The target is L-threonylcarbamoyladenylate synthase from Desulfurobacteriaceae.

Target sequence: MQVLSKEDIEKISQILRAGELICSPTDTLFGILGNALDKEVVKKLYSVKKRDVNKPLIVLFSSIEQLVNFGVLVPLKYLNGLKKLYPAPVTVILPLSKESPFRKVFQRDNLAVRIPKDDFLQKLIKKTFPLFAPSANPQGELPAKNCKECKNYFDGVINFCIEGKVSEAPSTIVDLTGETPVLIRKGIVKFEKVLEVLSDKTT

Starting nanobody, numbered sequentially along the chain: QLQLVESGGGLVQAGGSMRLSCAASGSIINKLMGWHRQAPGKQRELVAAIVEQHTFLDDSVKGRFTISRDNTKNTVYLQMNSLKVEDTAVYYCARYVGGSTGKSYWGQGTQVTVSS

Predicted starting complex, target first:
Amino acid sequence: MQVLSKEDIEKISQILRAGELICSPTDTLFGILGNALDKEVVKKLYSVKKRDVNKPLIVLFSSIEQLVNFGVLVPLKYLNGLKKLYPAPVTVILPLSKESPFRKVFQRDNLAVRIPKDDFLQKLIKKTFPLFAPSANPQGELPAKNCKECKNYFDGVINFCIEGKVSEAPSTIVDLTGETPVLIRKGIVKFEKVLEVLSDKTT
Amino acid sequence: QLQLVESGGGLVQAGGSMRLSCAASGSIINKLMGWHRQAPGKQRELVAAIVEQHTFLDDSVKGRFTISRDNTKNTVYLQMNSLKVEDTAVYYCARYVGGSTGKSYWGQGTQVTVSS
Repeated sequence: MQVLSKEDIEKISQILRAGELICSPTDTLFGILGNALDKEVVKKLYSVKKRDVNKPLIVLFSSIEQLVNFGVLVPLKYLNGLKKLYPAPVTVILPLSKESPFRKVFQRDNLAVRIPKDDFLQKLIKKTFPLFAPSANPQGELPAKNCKECKNYFDGVINFCIEGKVSEAPSTIVDLTGETPVLIRKGIVKFEKVLEVLSDKTT
Repeated sequence: QLQLVESGGGLVQAGGSMRLSCAASGSIINKLMGWHRQAPGKQRELVAAIVEQHTFLDDSVKGRFTISRDNTKNTVYLQMNSLKVEDTAVYYCARYVGGSTGKSYWGQGTQVTVSS
């Protein structure tokens, strides 16, 4: 497993464009990055993690404009709140337009998305594409905290890792596909704070 | 109003090639554009999509079709190689709109007929 630094962004971009997976720090846990638009790369990820195919992946975007351009539907009632919330270690589940390629890639009518609070990831996504970023561990194992632990899990199947610091907590996940927000997973940001930003009851 | 006009369809023998074009009346920069097809008696299905420099191809056409665009001409292309009879359909260009409505703009379609 070759260890890369964030300064190697051109090489990292080339690796991702070639359909390879990379272990990487994120604004939450250490994750496995890959091309979220490539069905074969997504299949490789599920195989490497031994992940239940029914368990959705979180996809990282660089902005709300990018989300919309890729066919993610942003309900008008949440648009201003999401603009205030992001970038943040919060994942939201949003509906996909019927014509979005993500429906074909993930075989779902919604997508778990985040605009990460991480300057390197923002630059990387802008240079490449939306990236999936599940935690860097086989299903049922603790997330890797560094490249040594990623190597212990994935040597021989993932060839690249980016070194860096991470949080020990996952993103908060909130479902926005229904009439009201629903907490799916507790994380770094308290659900009550997410609701406050999304609801904007002050005027 | 955005207008989309498809061209380049027609009759082609199996194994042949064809290039479809979709001219947009406005900018397509950073917009999710796509090609759909509707075969007789079937529902319209996504064939290929492009957003920024990134492309998606349906499994049924992967390795045979290529989607591209020219932002200076506001035009999206579908290069179709190794055509099969089952590729016979009306091909529609679309621009997808995310946001609150998810409304899309569609062209009128162009017929592609692949003869054996």

All structures and binding effects described here are computed, not measured.

The first step puts tyrosine in place of Thr55 in the binder's CDR2, and predicted binding is weaker. Thr55 has no steady contact with the target, and the variant cannot be placed reliably, so the contacts do not explain the loss. The starting design remains the baseline.

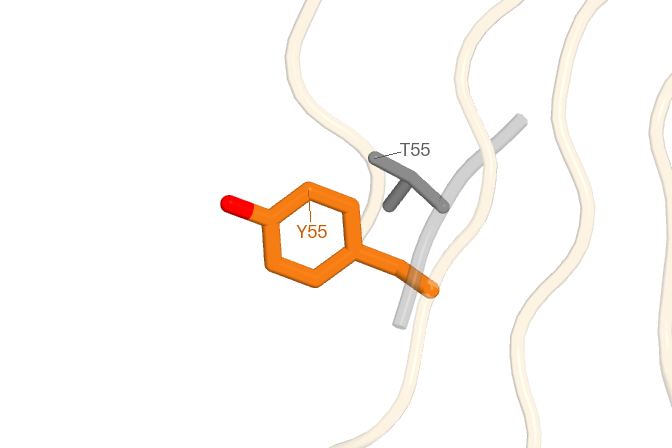
Tyrosine (orange) in place of binder Thr55 (gray), with no target residue (blue in close-ups) near enough to draw. These views use one predicted model apiece and draw its polar contacts as dashes; the text goes by what most predictions agree on, which may be fewer bonds.

Leucine in place of Val51, also in CDR2, is predicted to destabilize the complex greatly. Val51 rests against target Phe70. Leucine is likewise hydrophobic but reaches farther, and in this background the binding orientation becomes uncertain. The mutation is set aside.

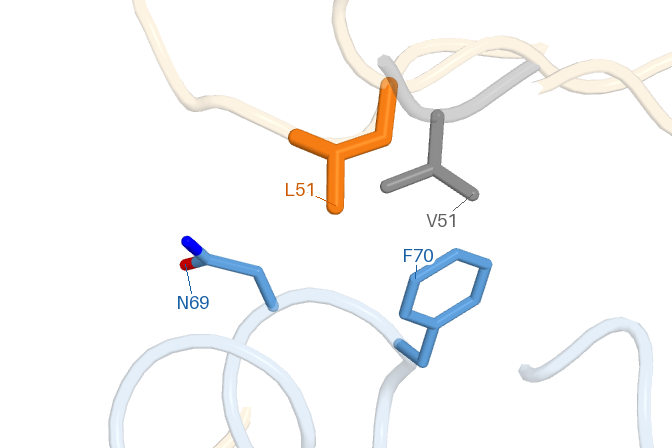
Leucine in place of binder Val51, beside target Asn69 and Phe70.

The next step combines isoleucine in place of Val51 and methionine in place of Glu52 in CDR2 with threonine in place of Ser100 and alanine in place of Ser104 in CDR3. Predicted binding is much weaker. In the baseline, binder Ser100 forms a backbone hydrogen bond with target Val74, and binder Ser104 hydrogen-bonds to target Glu99. Alanine has no hydroxyl to offer Glu99, but without a dependable structure no single mutation can be blamed.

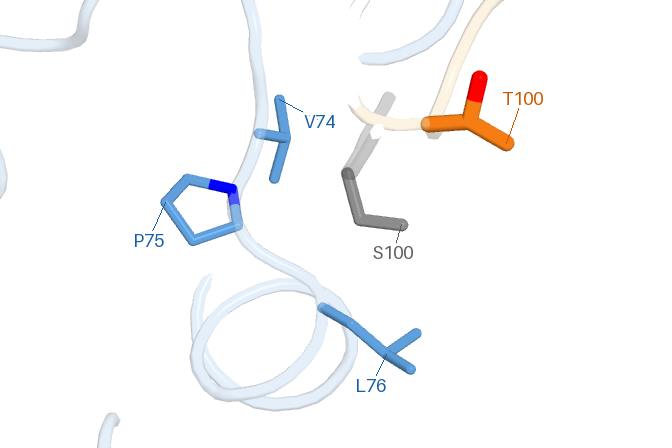
Threonine in place of binder Ser100, with target Val74, Pro75 and Leu76.

Serine in place of Leu32, glycine in place of Ala49, methionine in place of Val51 and valine in place of Gly99, spanning all three CDRs, are together predicted to destabilize the complex severely. Binder Leu32, Ala49 and Val51 cover target Phe70 and Pro101 between them. Shrinking the first two may strip nonpolar cover from this patch, although the variant's own contacts are unresolved.

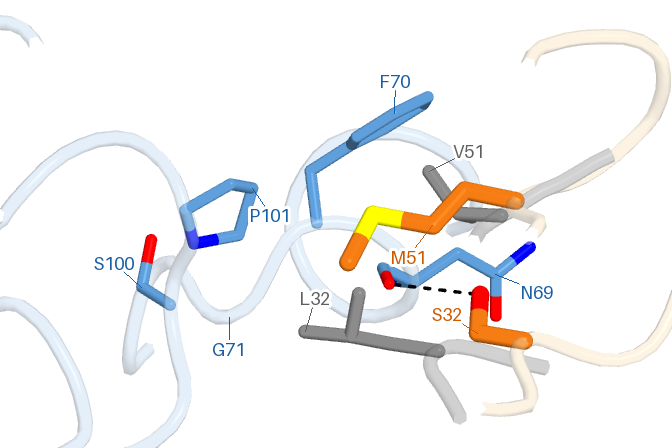
Serine in place of binder Leu32 and methionine in place of Val51, near target Asn69, Phe70 and Pro101.

With leucine in place of Val51, methionine in place of Phe56 and tryptophan in place of Asp58 in CDR2, plus isoleucine in place of Gly102 in CDR3, predicted binding is weaker. The step removes an aromatic ring lying against target Pro101, Lys104 and Val105, along with the carboxylate that pairs with Lys104. Either loss could matter, but no reliable arrangement emerges. The baseline is still the starting design.

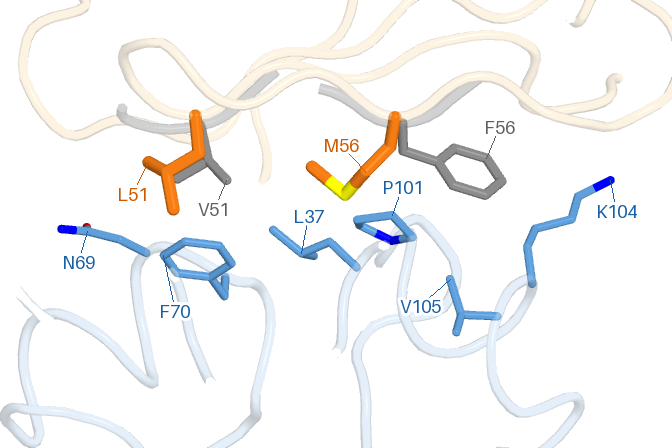
Methionine in place of binder Phe56 and leucine in place of Val51, overlaid on the baseline pose near target Phe70, Pro101, Lys104 and Val105.

Another step puts leucine in place of Val51, glutamine in place of His54 and tyrosine in place of Thr55 in CDR2, with valine in place of Ser104 in CDR3. Predicted binding is much stronger, and this variant becomes the baseline. His54 lies against target Leu37, Thr128 and Phe129 and hydrogen-bonds to the Thr128 backbone. Gln54 keeps all of this except Leu37, while adding contact with target Phe70 and hydrogen bonds to target Gln66 and the Ile125 backbone. Its flexible amide, both donor and acceptor, plausibly suits these polar groups.

Binder Leu51 meets target Asn69 as well as Phe70, Val104 exchanges the hydrogen bond to target Glu99 for packing, and Tyr55 only grazes target Leu37. Target Lys104 gains a salt bridge with binder Glu45 and a hydrogen bond from the Leu46 backbone, while some packing around target Pro101 and Lys104 is lost. No mutation can take sole credit. Leu51 and Tyr55 are each unfavorable alone, so their effects either depend on context or are outweighed here.

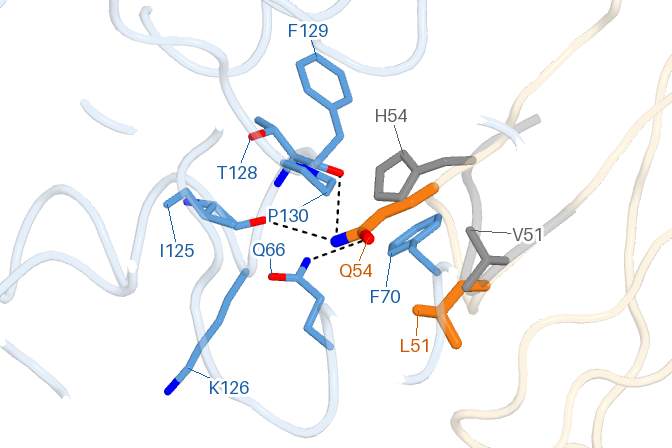
Glutamine in place of binder His54 and leucine in place of Val51, with target Gln66, Phe70, Ile125, Thr128 and Phe129.

Glutamate in place of Asp58 in CDR2 is predicted to destabilize the complex sharply. Asp58 sits against target Lys104 and forms a salt bridge with it, whereas Glu58 makes only marginal contact. The backbone hydrogen bond from binder Leu46 to that lysine also disappears. Since the charge is unchanged, side-chain length appears to matter, and aspartate stays.

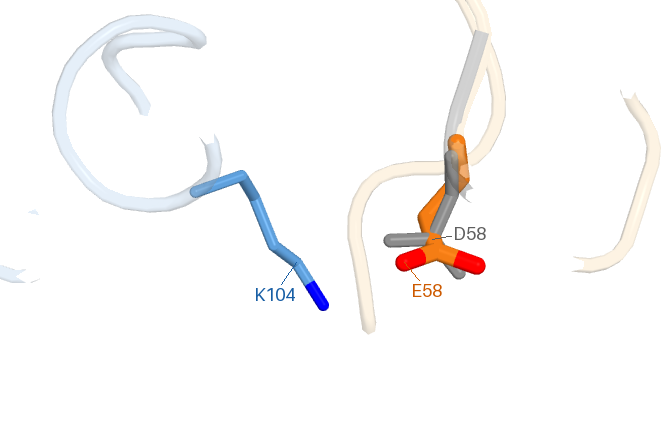
Glutamate in place of binder Asp58, beside target Lys104.

Tyrosine in place of Gln54 makes predicted binding much weaker. The variant has no trustworthy placement, but a bulky ring probably cannot reproduce glutamine's hydrogen bonds to target Gln66 and the backbone of Ile125 and Thr128.

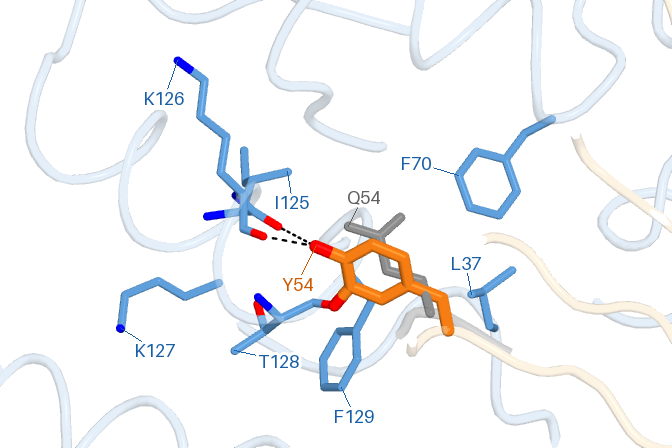
Tyrosine in place of binder Gln54, near target Leu37, Phe70, Ile125, Thr128 and Phe129.

Serine in place of Leu32, phenylalanine in place of Gln54, asparagine in place of Tyr96 and tyrosine in place of Ser100 jointly give far weaker predicted binding. The step removes the Gln54 amide and alters the binder residues touching target Asn69 and Phe70 (Leu32), Glu99 (Tyr96), and Pro75 and Leu76 (Ser100). The new contacts cannot be assigned, and the baseline stands.

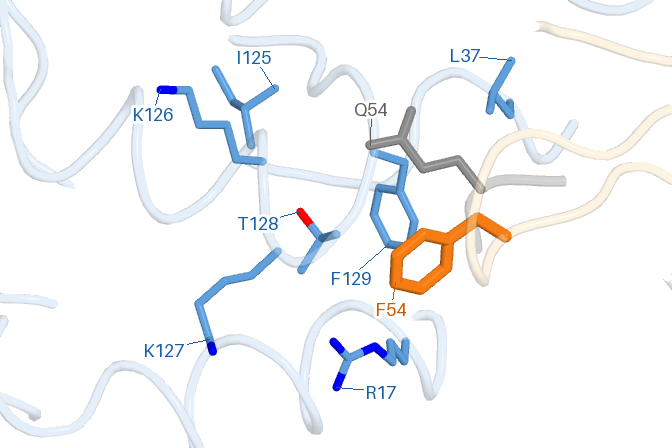
Phenylalanine in place of binder Gln54, near target Leu37, Ile125, Thr128 and Phe129.

Lysine in place of Gly99 in CDR3 is predicted to destabilize the complex. Gly99 lies loosely along target Val68, Val72, Leu73 and Val74, while lysine only brushes Leu73. Binder Tyr96 shifts its packing from target Glu99 to Gly71 and Ser97, and binder Ser100 loses target Pro75. A long, charged side chain seems poorly suited to this nonpolar stretch, and glycine is retained.

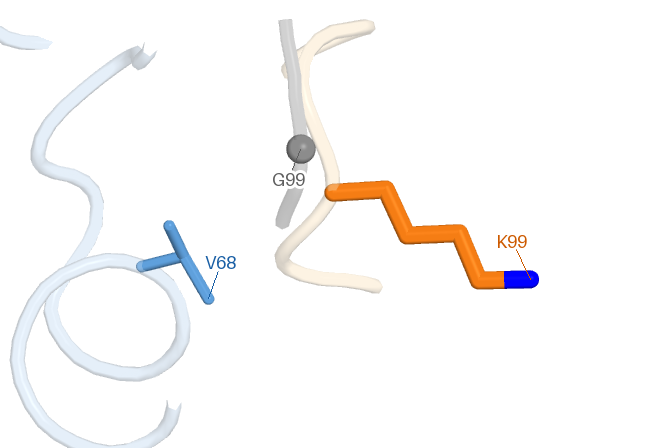
Lysine in place of binder Gly99, with target Val68.

With leucine in place of Tyr96 in CDR3, predicted binding is much stronger, and the mutation joins the baseline. Tyr96 leans on target Glu99 and hydrogen-bonds to its backbone, whereas Leu96 makes only light contact with target Val68 through Gly71 and Ser97. Binder Leu32 loses target Asn69 and binder Ser100 loses target Pro75, but binder Gly99 gains a backbone-to-backbone hydrogen bond with target Val74. Leucine's own contacts do not explain the gain; the smaller side chain may let CDR3 settle against the target backbone.

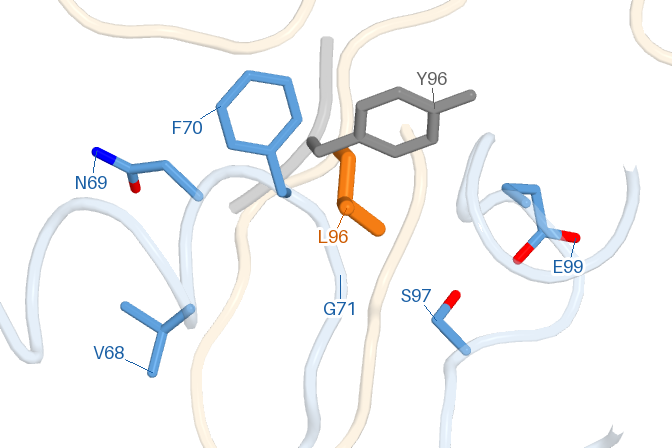
Leucine in place of binder Tyr96, with target Val68 through Gly71, Ser97 and Glu99.

Tryptophan in place of Phe56 in CDR2 is predicted to destabilize the complex greatly. It keeps phenylalanine's contacts with target Pro101 and Lys104 but loses Val105. Target Lys104 also loses its packing with binder Asp58 and its hydrogen bond to the Leu46 backbone. The larger ring may disturb the residues gathered around that lysine, and it is not kept.

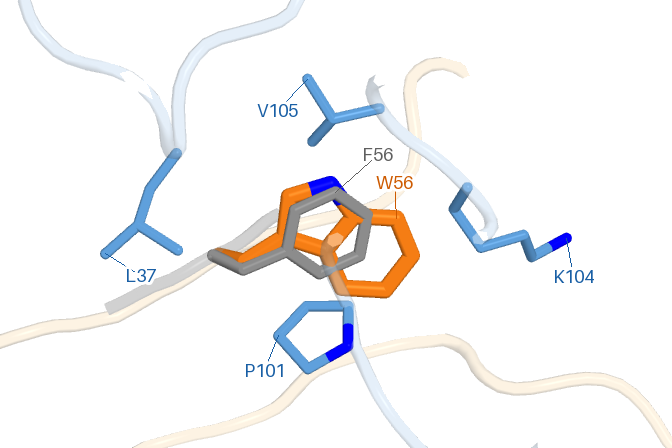
Tryptophan in place of binder Phe56, with target Leu37, Pro101, Lys104 and Val105.

Tyrosine in place of Gly99 leaves predicted binding weaker. The backbone hydrogen bond to target Val74 survives, and the ring adds contacts with target Val68 and Leu79, but binder Ser100 no longer rests on target Leu76. The added packing apparently fails to repay the cost of accommodating a side chain here.

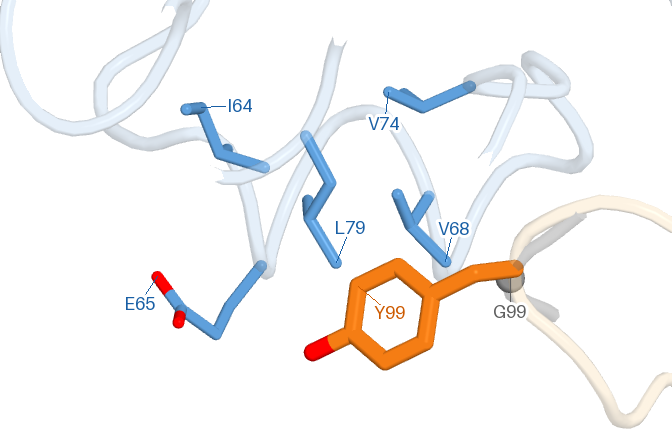
Tyrosine in place of binder Gly99, near target Val68, Val74 and Leu79.

Isoleucine in place of Leu51, arginine in place of Asp58, tryptophan in place of Leu96 and leucine in place of Gly99 are predicted to destabilize the complex heavily. Arginine puts a positive charge where aspartate pairs with target Lys104, and both CDR3 mutations add bulk. These are plausible causes only, since the variant's position on the target is uncertain.

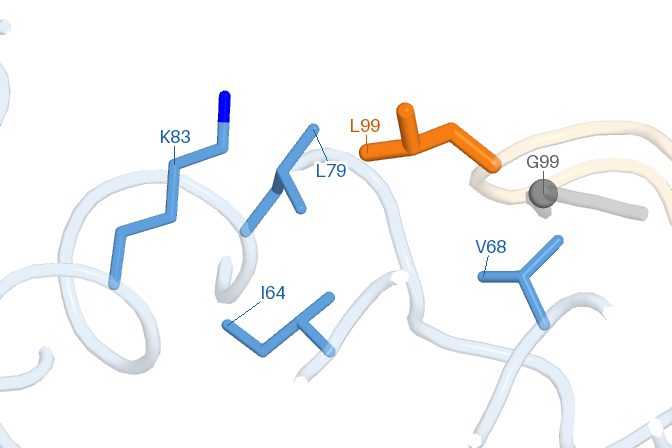
Leucine in place of binder Gly99, with target Ile64, Val68, Leu79 and Lys83.

A further step puts tyrosine in place of Leu32, valine in place of Gln54, aspartate in place of Phe56 and arginine in place of Val104, and predicted binding is far weaker. Valine cannot make glutamine's side-chain hydrogen bonds, and aspartate is probably a poor partner for target Pro101 and Val105. No dependable complex is available to clarify these effects, and the baseline is unchanged.

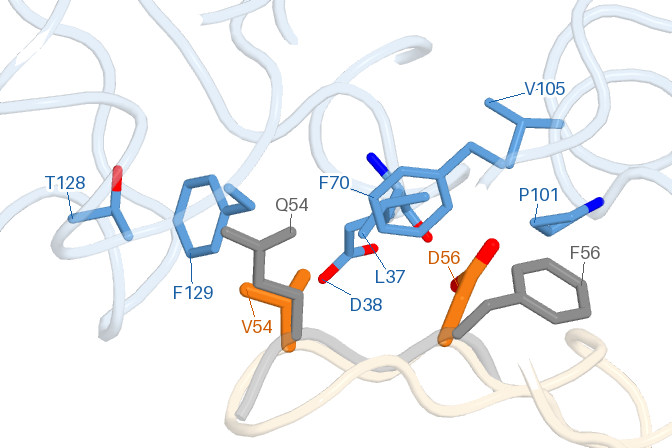
Valine in place of binder Gln54 and aspartate in place of Phe56, overlaid on the baseline pose near target Phe70, Pro101, Val105, Thr128 and Phe129.

The best design carries Leu51, Gln54, Tyr55, Leu96 and Val104. Its predicted binding is much stronger than that of the starting nanobody, and its interface is modelled with confidence.

Final sequence: QLQLVESGGGLVQAGGSMRLSCAASGSIINKLMGWHRQAPGKQRELVAAILEQQYFLDDSVKGRFTISRDNTKNTVYLQMNSLKVEDTAVYYCARLVGGSTGKVYWGQGTQVTVSS

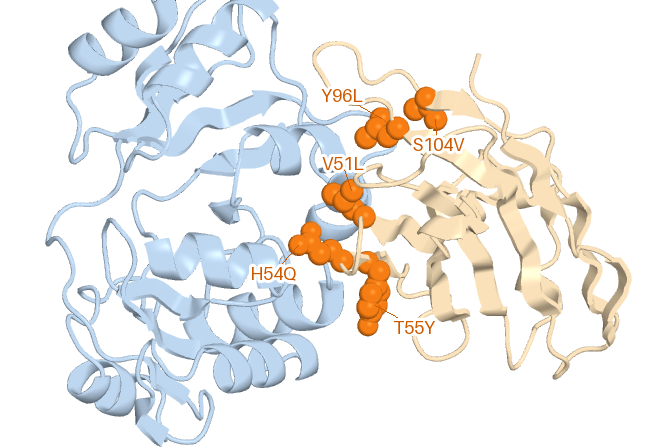
The final complex, with the target pale blue, the binder pale orange and the side chains that differ from the start as orange spheres.

For this target, the predictions favor aliphatic side chains at binder positions 32 and 51 against target Phe70, and glutamine at 54 to hydrogen-bond with target Gln66 and the Ile125 and Thr128 backbone. They favor surrounding target Lys104 with binder Glu45, Leu46, a short acidic Asp58 and Phe56, whose ring also covers target Pro101 and Val105. In CDR3 they prefer leucine to tyrosine at 96, and glycine at 99, where the backbone pairs with target Val74. Binder Ser100 against target Leu76, and binder His36, Val104 and Trp106 around target Glu99, complete that side of the interface. The predictions disfavor tyrosine at 54, a larger ring at 56, a longer acid at 58, and bulky or charged residues at 99. They support Leu51 and Tyr55 only in combination with Gln54 and Val104, so a mutation that is unfavorable alone can still belong to a better design.